# Minibinder variants against a siderophore-interacting protein

The target is a siderophore-interacting protein C-terminal domain-containing protein from Pseudonocardiaceae, possibly a single domain of it. Every structure and binding effect here is a computational prediction, with nothing measured.

Target sequence: MGRSVGFRAGNSGYRAPSTGTVLLVADETALPALAAILESGVPADTRIFAEVPGEDHRVDLDGPVTWLYRGTDAPGTHVLRAITDLPPPAPDYAWVCGESGLATAVRRHLVKDRGVDRRSVTFSGYWKLGAART

Starting design, a 63-residue minibinder: DEEEEREKLVEKIEKLAEEKKDPNLLKMAKSALFYISNGEPPDGSEKSPVENLREIYRFLEKR

A model of the two together, with the target as the first chain:
């Protein structure tokens, strides 16, 4: 169980260190948690990505969010591309929550391709594409 | 009883989202609610489904 506790900023185990750069990634299921993190205060140079179904799912948040629109693509497709295109240096801490594949893919990229310490990434799947519903 | 609490929260969230009269907020909330209510988080999730729903509700209250 990957429960993280530390710097109190909201739900979902956000535990950024007091110094360093922060990356925040969410889809619509994690926007409430993201909002709480932003309201608690984050470093000024924090990068924020939100992938939602479309422009009509955008909501006002405290900070300069880069909005990405999923459309009919698989969760994580657009946000992973955007993060992969970010120039060095890698963030010192990342918080990545939303669809399971989205969270896993972003974490993998940060750890394997950018050299981010796996202990510096908080990630959680809130849902998984293809789960049963009506 | 966790199932019962989830069902009650879903109803509260839907009612609150509709009351806001904000089309974007409503669409966002319905999408989030649908996926959280109808899926299971993977093993190792840091947050329970009920806790996620409570966070959606608080988020809407502030709007």
């Amino acid at each position: 169980m990957g429960r993280s506790v530390g710097f109190r900023a909201g739900n979902s185990g956000y535990r950024a260190p007091s110094t360093g750069t922060v990356l925040l990634v969410a889809d619509e299921t994690a926007l409430p948690a993201l909002a709480a993190i932003l309201e608690s205060g984050v470093p000024a140079d924090t990068r924020i990505f939100a992938e939602v179904p479309g422009e009509d799912h955008r909501v006002d948040l405290d900070g300069p969010v880069t909005w990405l629109y999923r459309g009919t693509d698989a969760p994580g497709t657009h946000v992973l591309r955007a993060i992969t295109d970010l120039p060095p240096p890698a963030p010192d801490y990342a918080w990545v929550c939303g669809e399971s594949g989205l969270a896993t893919a972003v974490r993998r990229h940060l750890v394997k391709d950018r050299g981010v310490d796996r202990r510096s990434v908080t990630f959680s799947g809130y849902w998984k594409l293809g789960a049963a519903r009506t | 009883d966790e199932e019962e609490e989830r069902e009650k929260l879903v109803e509260k969230i839907e009612k609150l989202a509709e009351e806001k009269k904000d089309p974007n907020l409503l669409k966002m909330a319905k999408s989030a609610l649908f996926y959280i209510s109808n899926g299971e988080p993977p093993d190792g999730s840091e947050k329970s489904p009920v806790e996620n729903l409570r966070e959606i509700y608080r988020f809407l209250e502030k709007r």

The binder docks mainly through its second and third helices. On helix 2, Asn24 and Lys27 meet the target's Glu55 to Arg58 stretch, while Met28 lies among target Glu28, Leu31, Pro32, His57 and Val59. Farther along, binder Tyr35 rests on target Trp127. The following loop brings Pro42 and Lys47 to the surface around target Gly125 and Tyr126. Helix 3 sets Phe59 against target Pro32 and Ala35 and pairs Lys62 with target Glu39.

All replacements are in the binder. Each variant is built from and compared with the template, the best design so far.

## 1. Leu25 and Ser45

Changing leucine 25 to glutamine and serine 45 to leucine is predicted to be very harmful. In the template, Leu25 on helix 2 only grazes target Val59, as loop residue Ser45 does target Gly125. The variant cannot be placed reliably, and such light contacts do not explain the loss.

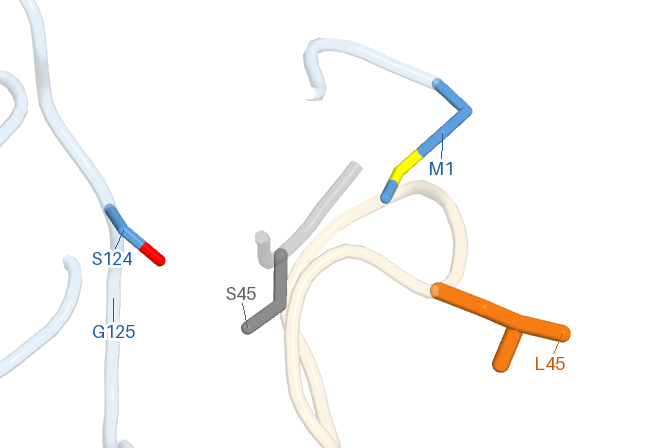
Serine 45 to leucine, overlaid on the template's pose, with the old side chain gray, the new one orange, and target Met1, Ser124 and Gly125 blue. Throughout, dashed lines are the polar contacts of just the one model drawn; the description keeps to bonds found in a majority of the models.

## 2. Met28 and Tyr35

With methionine 28 to asparagine and tyrosine 35 to methionine, predicted binding is reduced. Asn28 keeps target Val59 and hydrogen-bonds to the His57 backbone, but gives up packing against target Glu28, Leu31 and Pro32. Met35 retains target Trp127 and adds Glu28 and Thr29. Lost nonpolar packing at position 28 is a plausible cause, though not isolated.

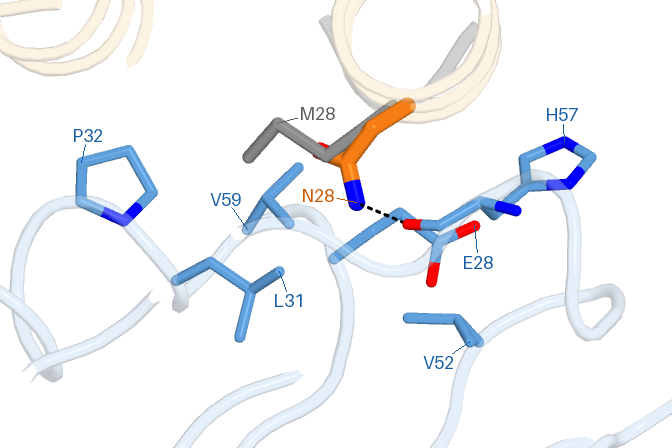
Methionine 28 to asparagine among target Glu28, Leu31, Pro32, Val52, His57 and Val59.

## 3. Lys27 and Lys62

Lysine 27 to serine with lysine 62 to tyrosine is predicted to be harmless, and the template stays. The respective salt bridges to target Asp56 and Glu39 disappear, while Ser27 forms a backbone hydrogen bond to target His57. The bridges seem dispensable, perhaps because water competes for surface charges or new bonds compensate.

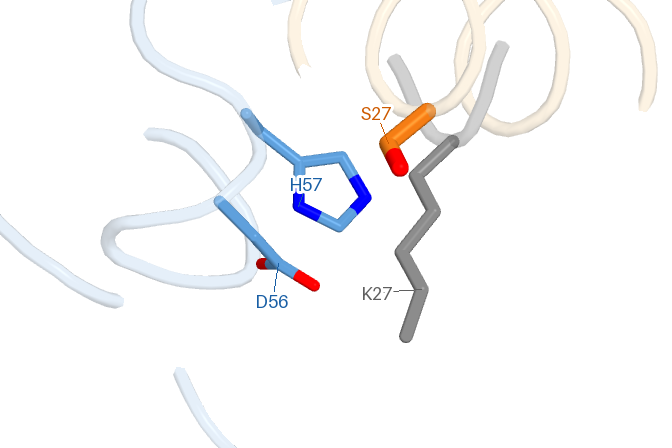
Lysine 27 to serine beside target Asp56 and His57.

## 4. Ser31 and Lys47

Serine 31 to glutamate plus lysine 47 to leucine is predicted to weaken binding greatly, leaving no dependable pose. In the template, Ser31 on helix 2 hydrogen-bonds to target Glu28, and Lys47 to target Ser12 and Tyr126. Glutamate probably repels the target's acid, and a leucine side chain cannot form lysine's bonds.

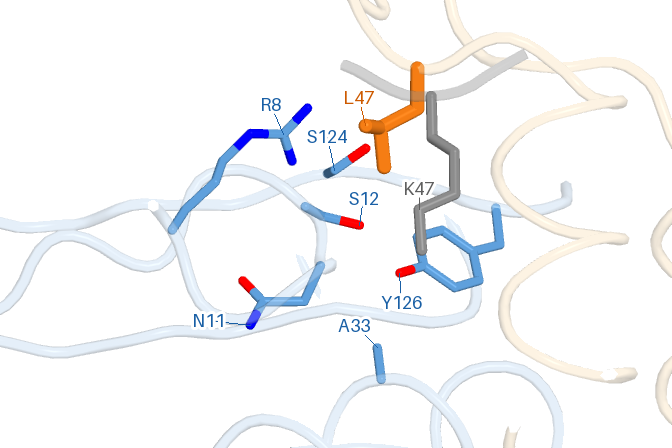
Lysine 47 to leucine with target Arg8, Asn11, Ser12, Ala33, Ser124 and Tyr126.

## 5. Asn24 and Asn38

This variant takes asparagine 24 to aspartate and asparagine 38 to aspartate. Predicted binding is sharply reduced, and docking is uncertain. Asn24 bonds to the backbone of target Glu55 and Arg58, whereas Asn38, ending helix 2, merely brushes the target's tail. Aspartate lacks the amide's hydrogen-bond donor and, at position 24, may also repel target Asp56.

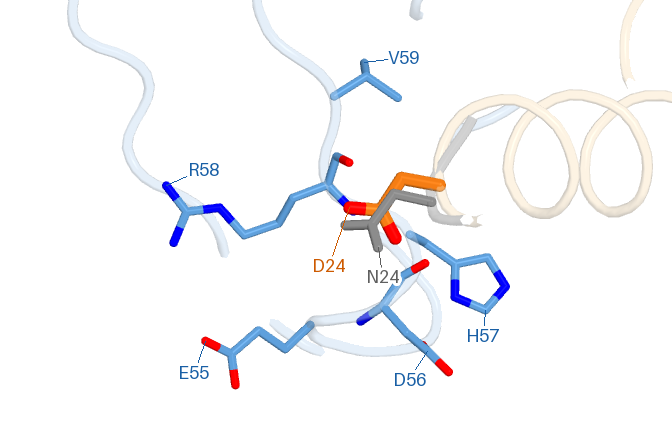
Asparagine 24 to aspartate, overlaid on the template's pose, with target Glu55 through Val59.

## 6. Met28 and Glu46

Methionine 28 to lysine with glutamate 46 to serine is predicted to be severely harmful. No trustworthy complex emerges. Loop residue Glu46 only skims target Ser12, Gly13 and Ser124, so suspicion falls on putting a charge where Met28 meets nonpolar target Leu31 and Val59.

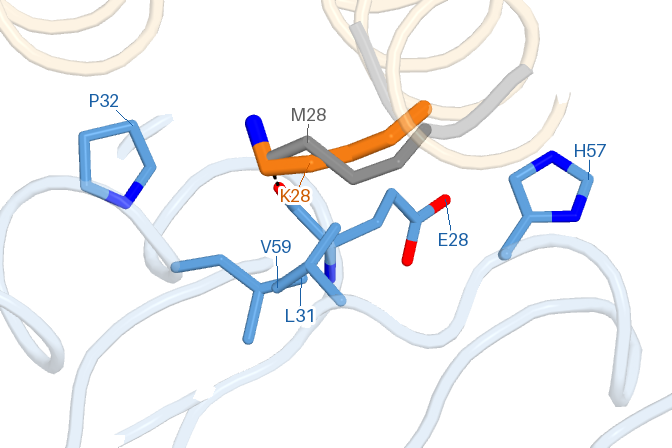
Methionine 28 to lysine among target Glu28, Leu31, Pro32, His57 and Val59.

## 7. Asn24 and Phe34

After asparagine 24 to glutamine and phenylalanine 34 to tryptophan, predicted binding is greatly reduced, with the pose unresolved. Glutamine keeps the amide, but its extra carbon may misalign the bonds to the target backbone. Phe34, on helix 2, hardly reaches target Arg133, though a bulkier ring could carry its own cost.

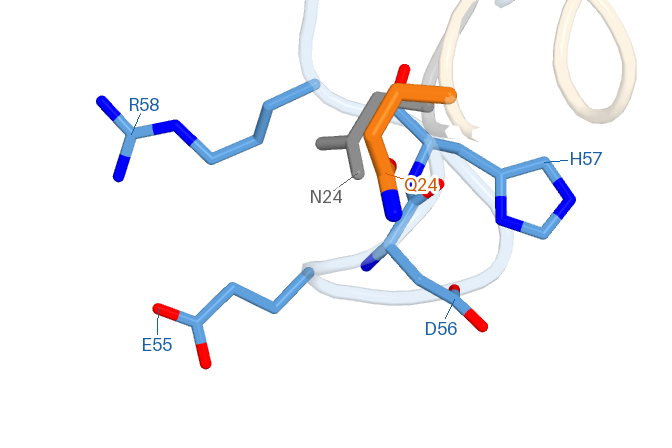
Asparagine 24 to glutamine, overlaid on the template's pose, with target Glu55 through Arg58.

## 8. Leu25 and Arg58

Together, leucine 25 to isoleucine and arginine 58 to valine are predicted to weaken binding severely. The variant has no reliable placement, which the faint original contacts, with target Val59 and Asn11 respectively, do not explain. Both new residues are beta-branched and might destabilize helices 2 and 3.

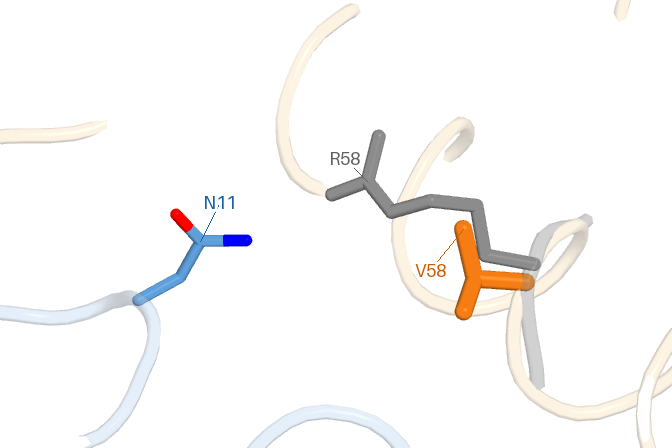
Binder arginine 58 to valine, overlaid on the template's pose, near target Asn11.

## 9. Asn24 and Lys47

Asparagine 24 to leucine combined with lysine 47 to leucine is predicted to be very harmful. No convincing pose remains. Leucine approximates asparagine's size, but its side chain cannot supply the hydrogen bonds of either original residue. Either loss could be responsible.

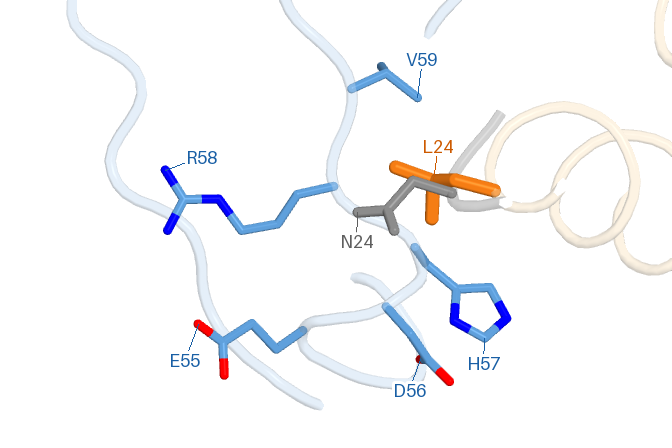
Asparagine 24 to leucine, overlaid on the template's pose, with target Glu55 through Val59.

## 10. Tyr35 and Ile56

With tyrosine 35 to methionine and isoleucine 56 to arginine, predicted binding is heavily reduced and the docking is unclear. Met35 allows a defined pose in variant 2, which points toward Arg56. Ile56 has only glancing contact with target Pro32, so a long, charged replacement on helix 3 may instead upset the binder's own packing.

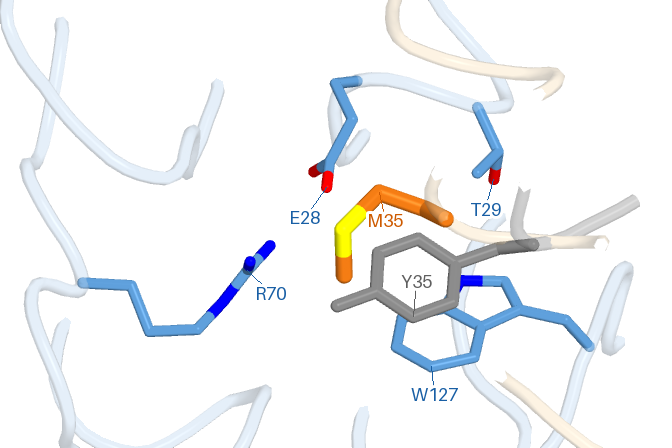
Tyrosine 35 to methionine with target Glu28, Thr29, Arg70 and Trp127.

## 11. Pro23 and Asn24

Proline 23 to glutamate and asparagine 24 to glutamine are jointly predicted to weaken binding greatly. As in variant 7, a design carrying Gln24 finds no secure position. Pro23, at the start of helix 2, lies just within reach of target Asp56, so glutamate could add repulsion.

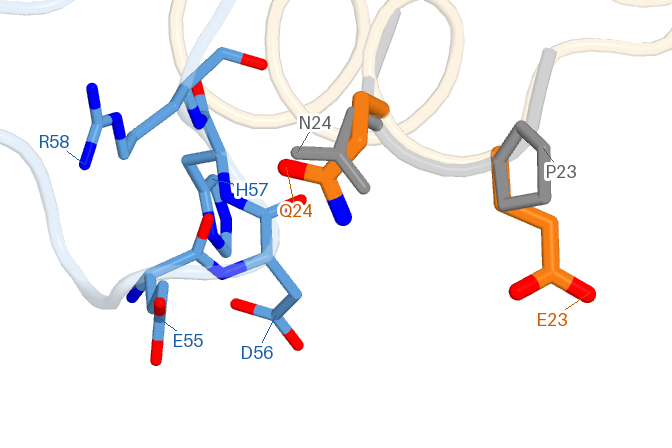
Proline 23 to glutamate and asparagine 24 to glutamine, overlaid on the template's pose, with target Glu55 through Arg58.

## 12. Ala32 and Ser45

Alanine 32 to glutamate with serine 45 to alanine is predicted to be harmful. Ala32 on helix 2 fits against target Glu28 and Thr29; Glu32 keeps only the threonine, and Ala45 makes no lasting contact. The binder shifts, and Met28 leaves target Glu28, Leu31 and Pro32. A larger, acidic side chain beside target Glu28 plausibly drives the movement.

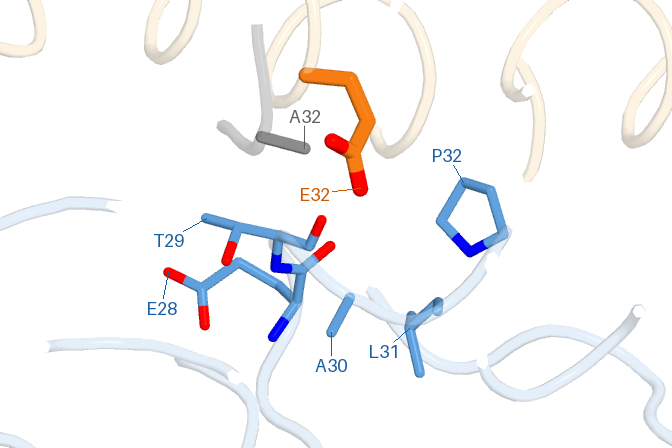
Alanine 32 to glutamate against target Glu28 through Pro32.

## 13. Asn24 and Arg63

The replacements are asparagine 24 to arginine and arginine 63 to methionine, and predicted binding is reduced. Arg24 still leans on target Asp56 and Arg58, but loses the backbone hydrogen bonds and brings like charge near the latter. At the binder's end, Met63 drops the bond to the backbone of target Asp60. Any of these changes may contribute.

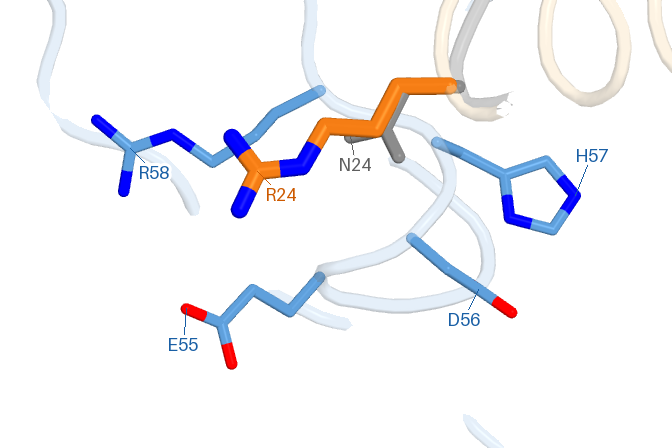
Asparagine 24 to arginine beside target Glu55 through Arg58.

## 14. Leu25 and Arg63

Leucine 25 to glutamate plus arginine 63 to alanine is predicted to be highly harmful, with no credible pose. Alanine presumably forfeits the bond to target Asp60, but variant 13 loses that too and suffers less. Every variant replacing Leu25 fares very poorly, suggesting a structural role beyond its slight contact with target Val59.

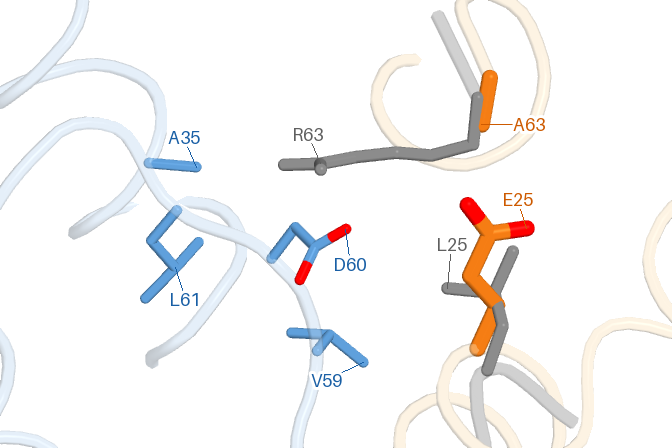
Leucine 25 to glutamate and arginine 63 to alanine, overlaid on the template's pose, with target Ala35, Val59, Asp60 and Leu61.

## 15. Ala32 and Ile36

Alanine 32 to asparagine and isoleucine 36 to threonine leave predicted binding essentially unchanged, so neither is kept. Asn32 bonds to the backbone of target Glu28 and touches Thr29 and Pro32. One helical turn along, Thr36 loses isoleucine's contact with target Thr29, and binder Met28 also sheds some packing. Gains and losses appear to cancel.

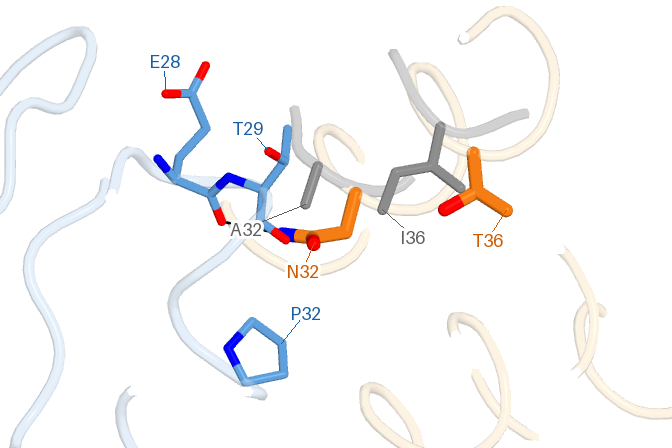
Alanine 32 to asparagine and isoleucine 36 to threonine with target Glu28, Thr29 and Pro32.

## 16. Tyr35 and Glu55

Tyrosine 35 to lysine with glutamate 55 to glutamine is predicted to strengthen binding greatly. Lys35 preserves contact with target Trp127, adds Thr29 and forms a salt bridge with target Glu28, despite nearby target Arg70. On helix 3, Gln55 keeps the hydrogen bond to target Asn11 while shedding a negative charge.

Binder Ser31 now bonds to target His57, although Lys27 loses its salt bridge and Met28 some packing. The new charge pair is an attractive explanation, but the replacements are not tested separately. Both enter the template.

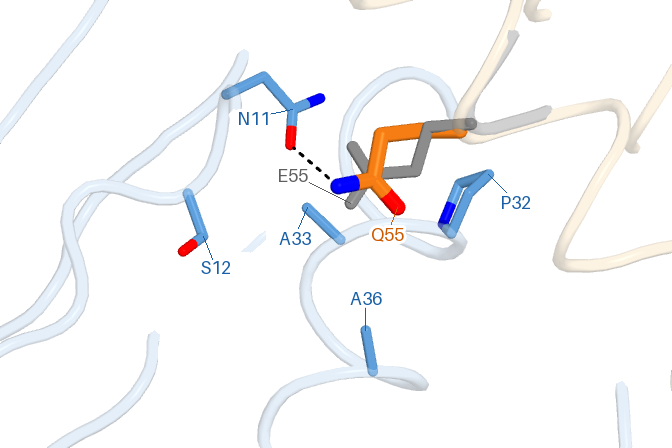
Binder glutamate 55 to glutamine with target Asn11, Ser12, Pro32, Ala33 and Ala36.

## 17. Gly39 and Asn52

With glycine 39 to asparagine and asparagine 52 to isoleucine, predicted binding is improved. Loop residue Gly39 has no stable partner, whereas Asn39 lies against target Trp127 and bonds to the Lys128 backbone. On helix 3, Ile52 gives up a hydrogen bond to target Asn11 but stays on target Tyr126, which binder Ile36 now joins. Binder Glu3 also pairs with target Arg133, though binder Arg6 brings like charge close. A broader grip on the target's tail may explain the gain, and both replacements are carried forward.

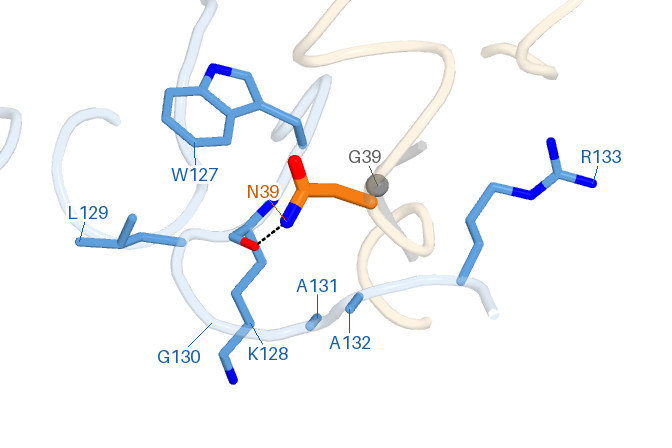
Glycine 39 to asparagine along target Trp127 through Arg133.

## 18. Asn38 and Glu46

Asparagine 38 to glutamate with glutamate 46 to glycine is predicted to be harmless, and the template is retained. Position 38 now bonds to target Arg133 backbone to backbone, which glutamate also does. Gly46 loses only a marginal contact with target Ser124. Neither original side chain appears essential here.

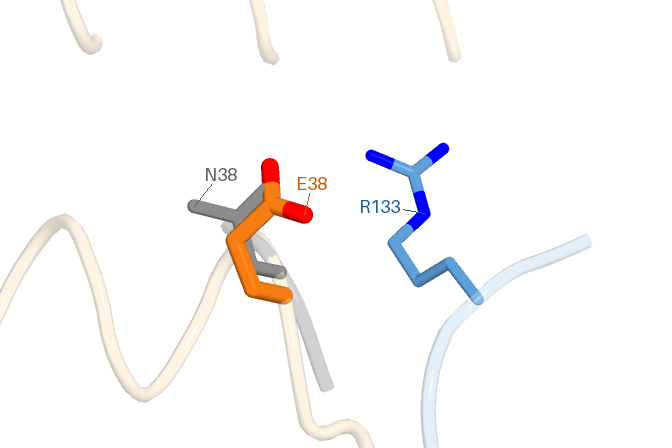
Asparagine 38 to glutamate beside target Arg133.

## 19. Met28 and Lys47

Methionine 28 to glutamate and lysine 47 to methionine are predicted to weaken binding drastically, leaving the complex ill defined. Glutamate would put charge against target Leu31 and Val59, near the target's own acids. Methionine also removes the amine beside target Ser12 and Tyr126, so the cost may be shared.

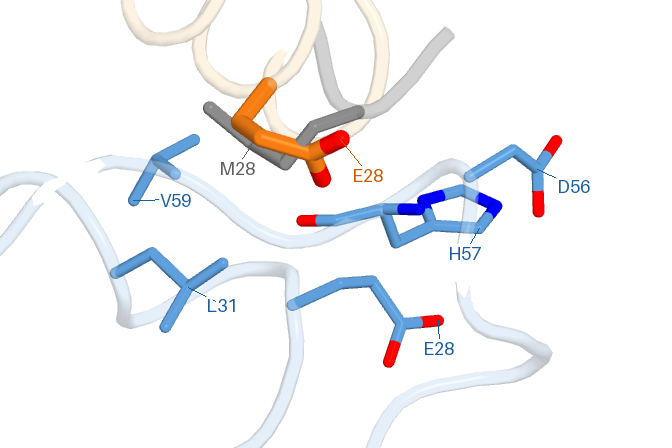
Methionine 28 to glutamate among target Glu28, Leu31, Asp56, His57 and Val59.

## What the target wants

The best design is variant 17, with predicted binding greatly improved over the start. It carries tyrosine 35 to lysine, glycine 39 to asparagine, asparagine 52 to isoleucine and glutamate 55 to glutamine.

Final sequence: DEEEEREKLVEKIEKLAEEKKDPNLLKMAKSALFKISNNEPPDGSEKSPVEILRQIYRFLEKR

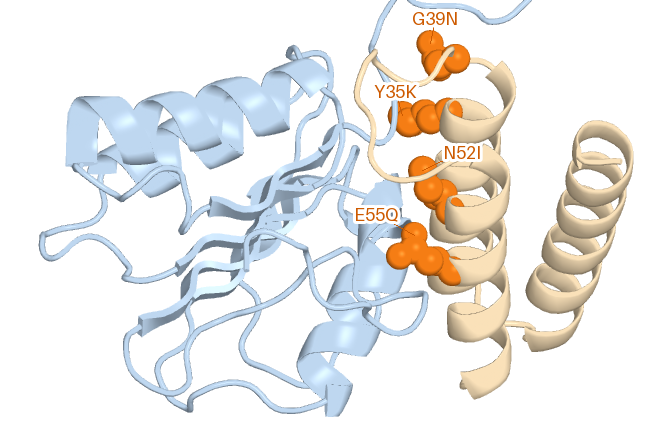
The final complex, with the target pale blue, the binder pale orange and side chains that differ from the start as orange spheres.

Because replacements come in pairs, preferences at single positions are inferences. On binder helix 2, the predictions favor a short amide at 24 to bond with the target backbone, leucine at 25, and nonpolar methionine at 28 against target Leu31, His57 and Val59. Near target Glu28 and Thr29, they favor serine at 31, a compact neutral residue at 32 and lysine at 35.

Along the target's tail, the favored binder combines Asn39 for backbone bonding with Ile36, Pro42, Lys47 and Ile52 around target Tyr126. Helix 3 carries neutral Gln55, which ends up against target Gly10, while Ile56 and the untested Phe59 cover target Pro32. The salt bridges of binder Lys27 and Lys62 seem optional.

The predictions argue against acids at binder positions 31 and 32, polar or charged residues at 28, arginine at 56, nonpolar replacements for Lys47, and disturbing Asn24 or Leu25.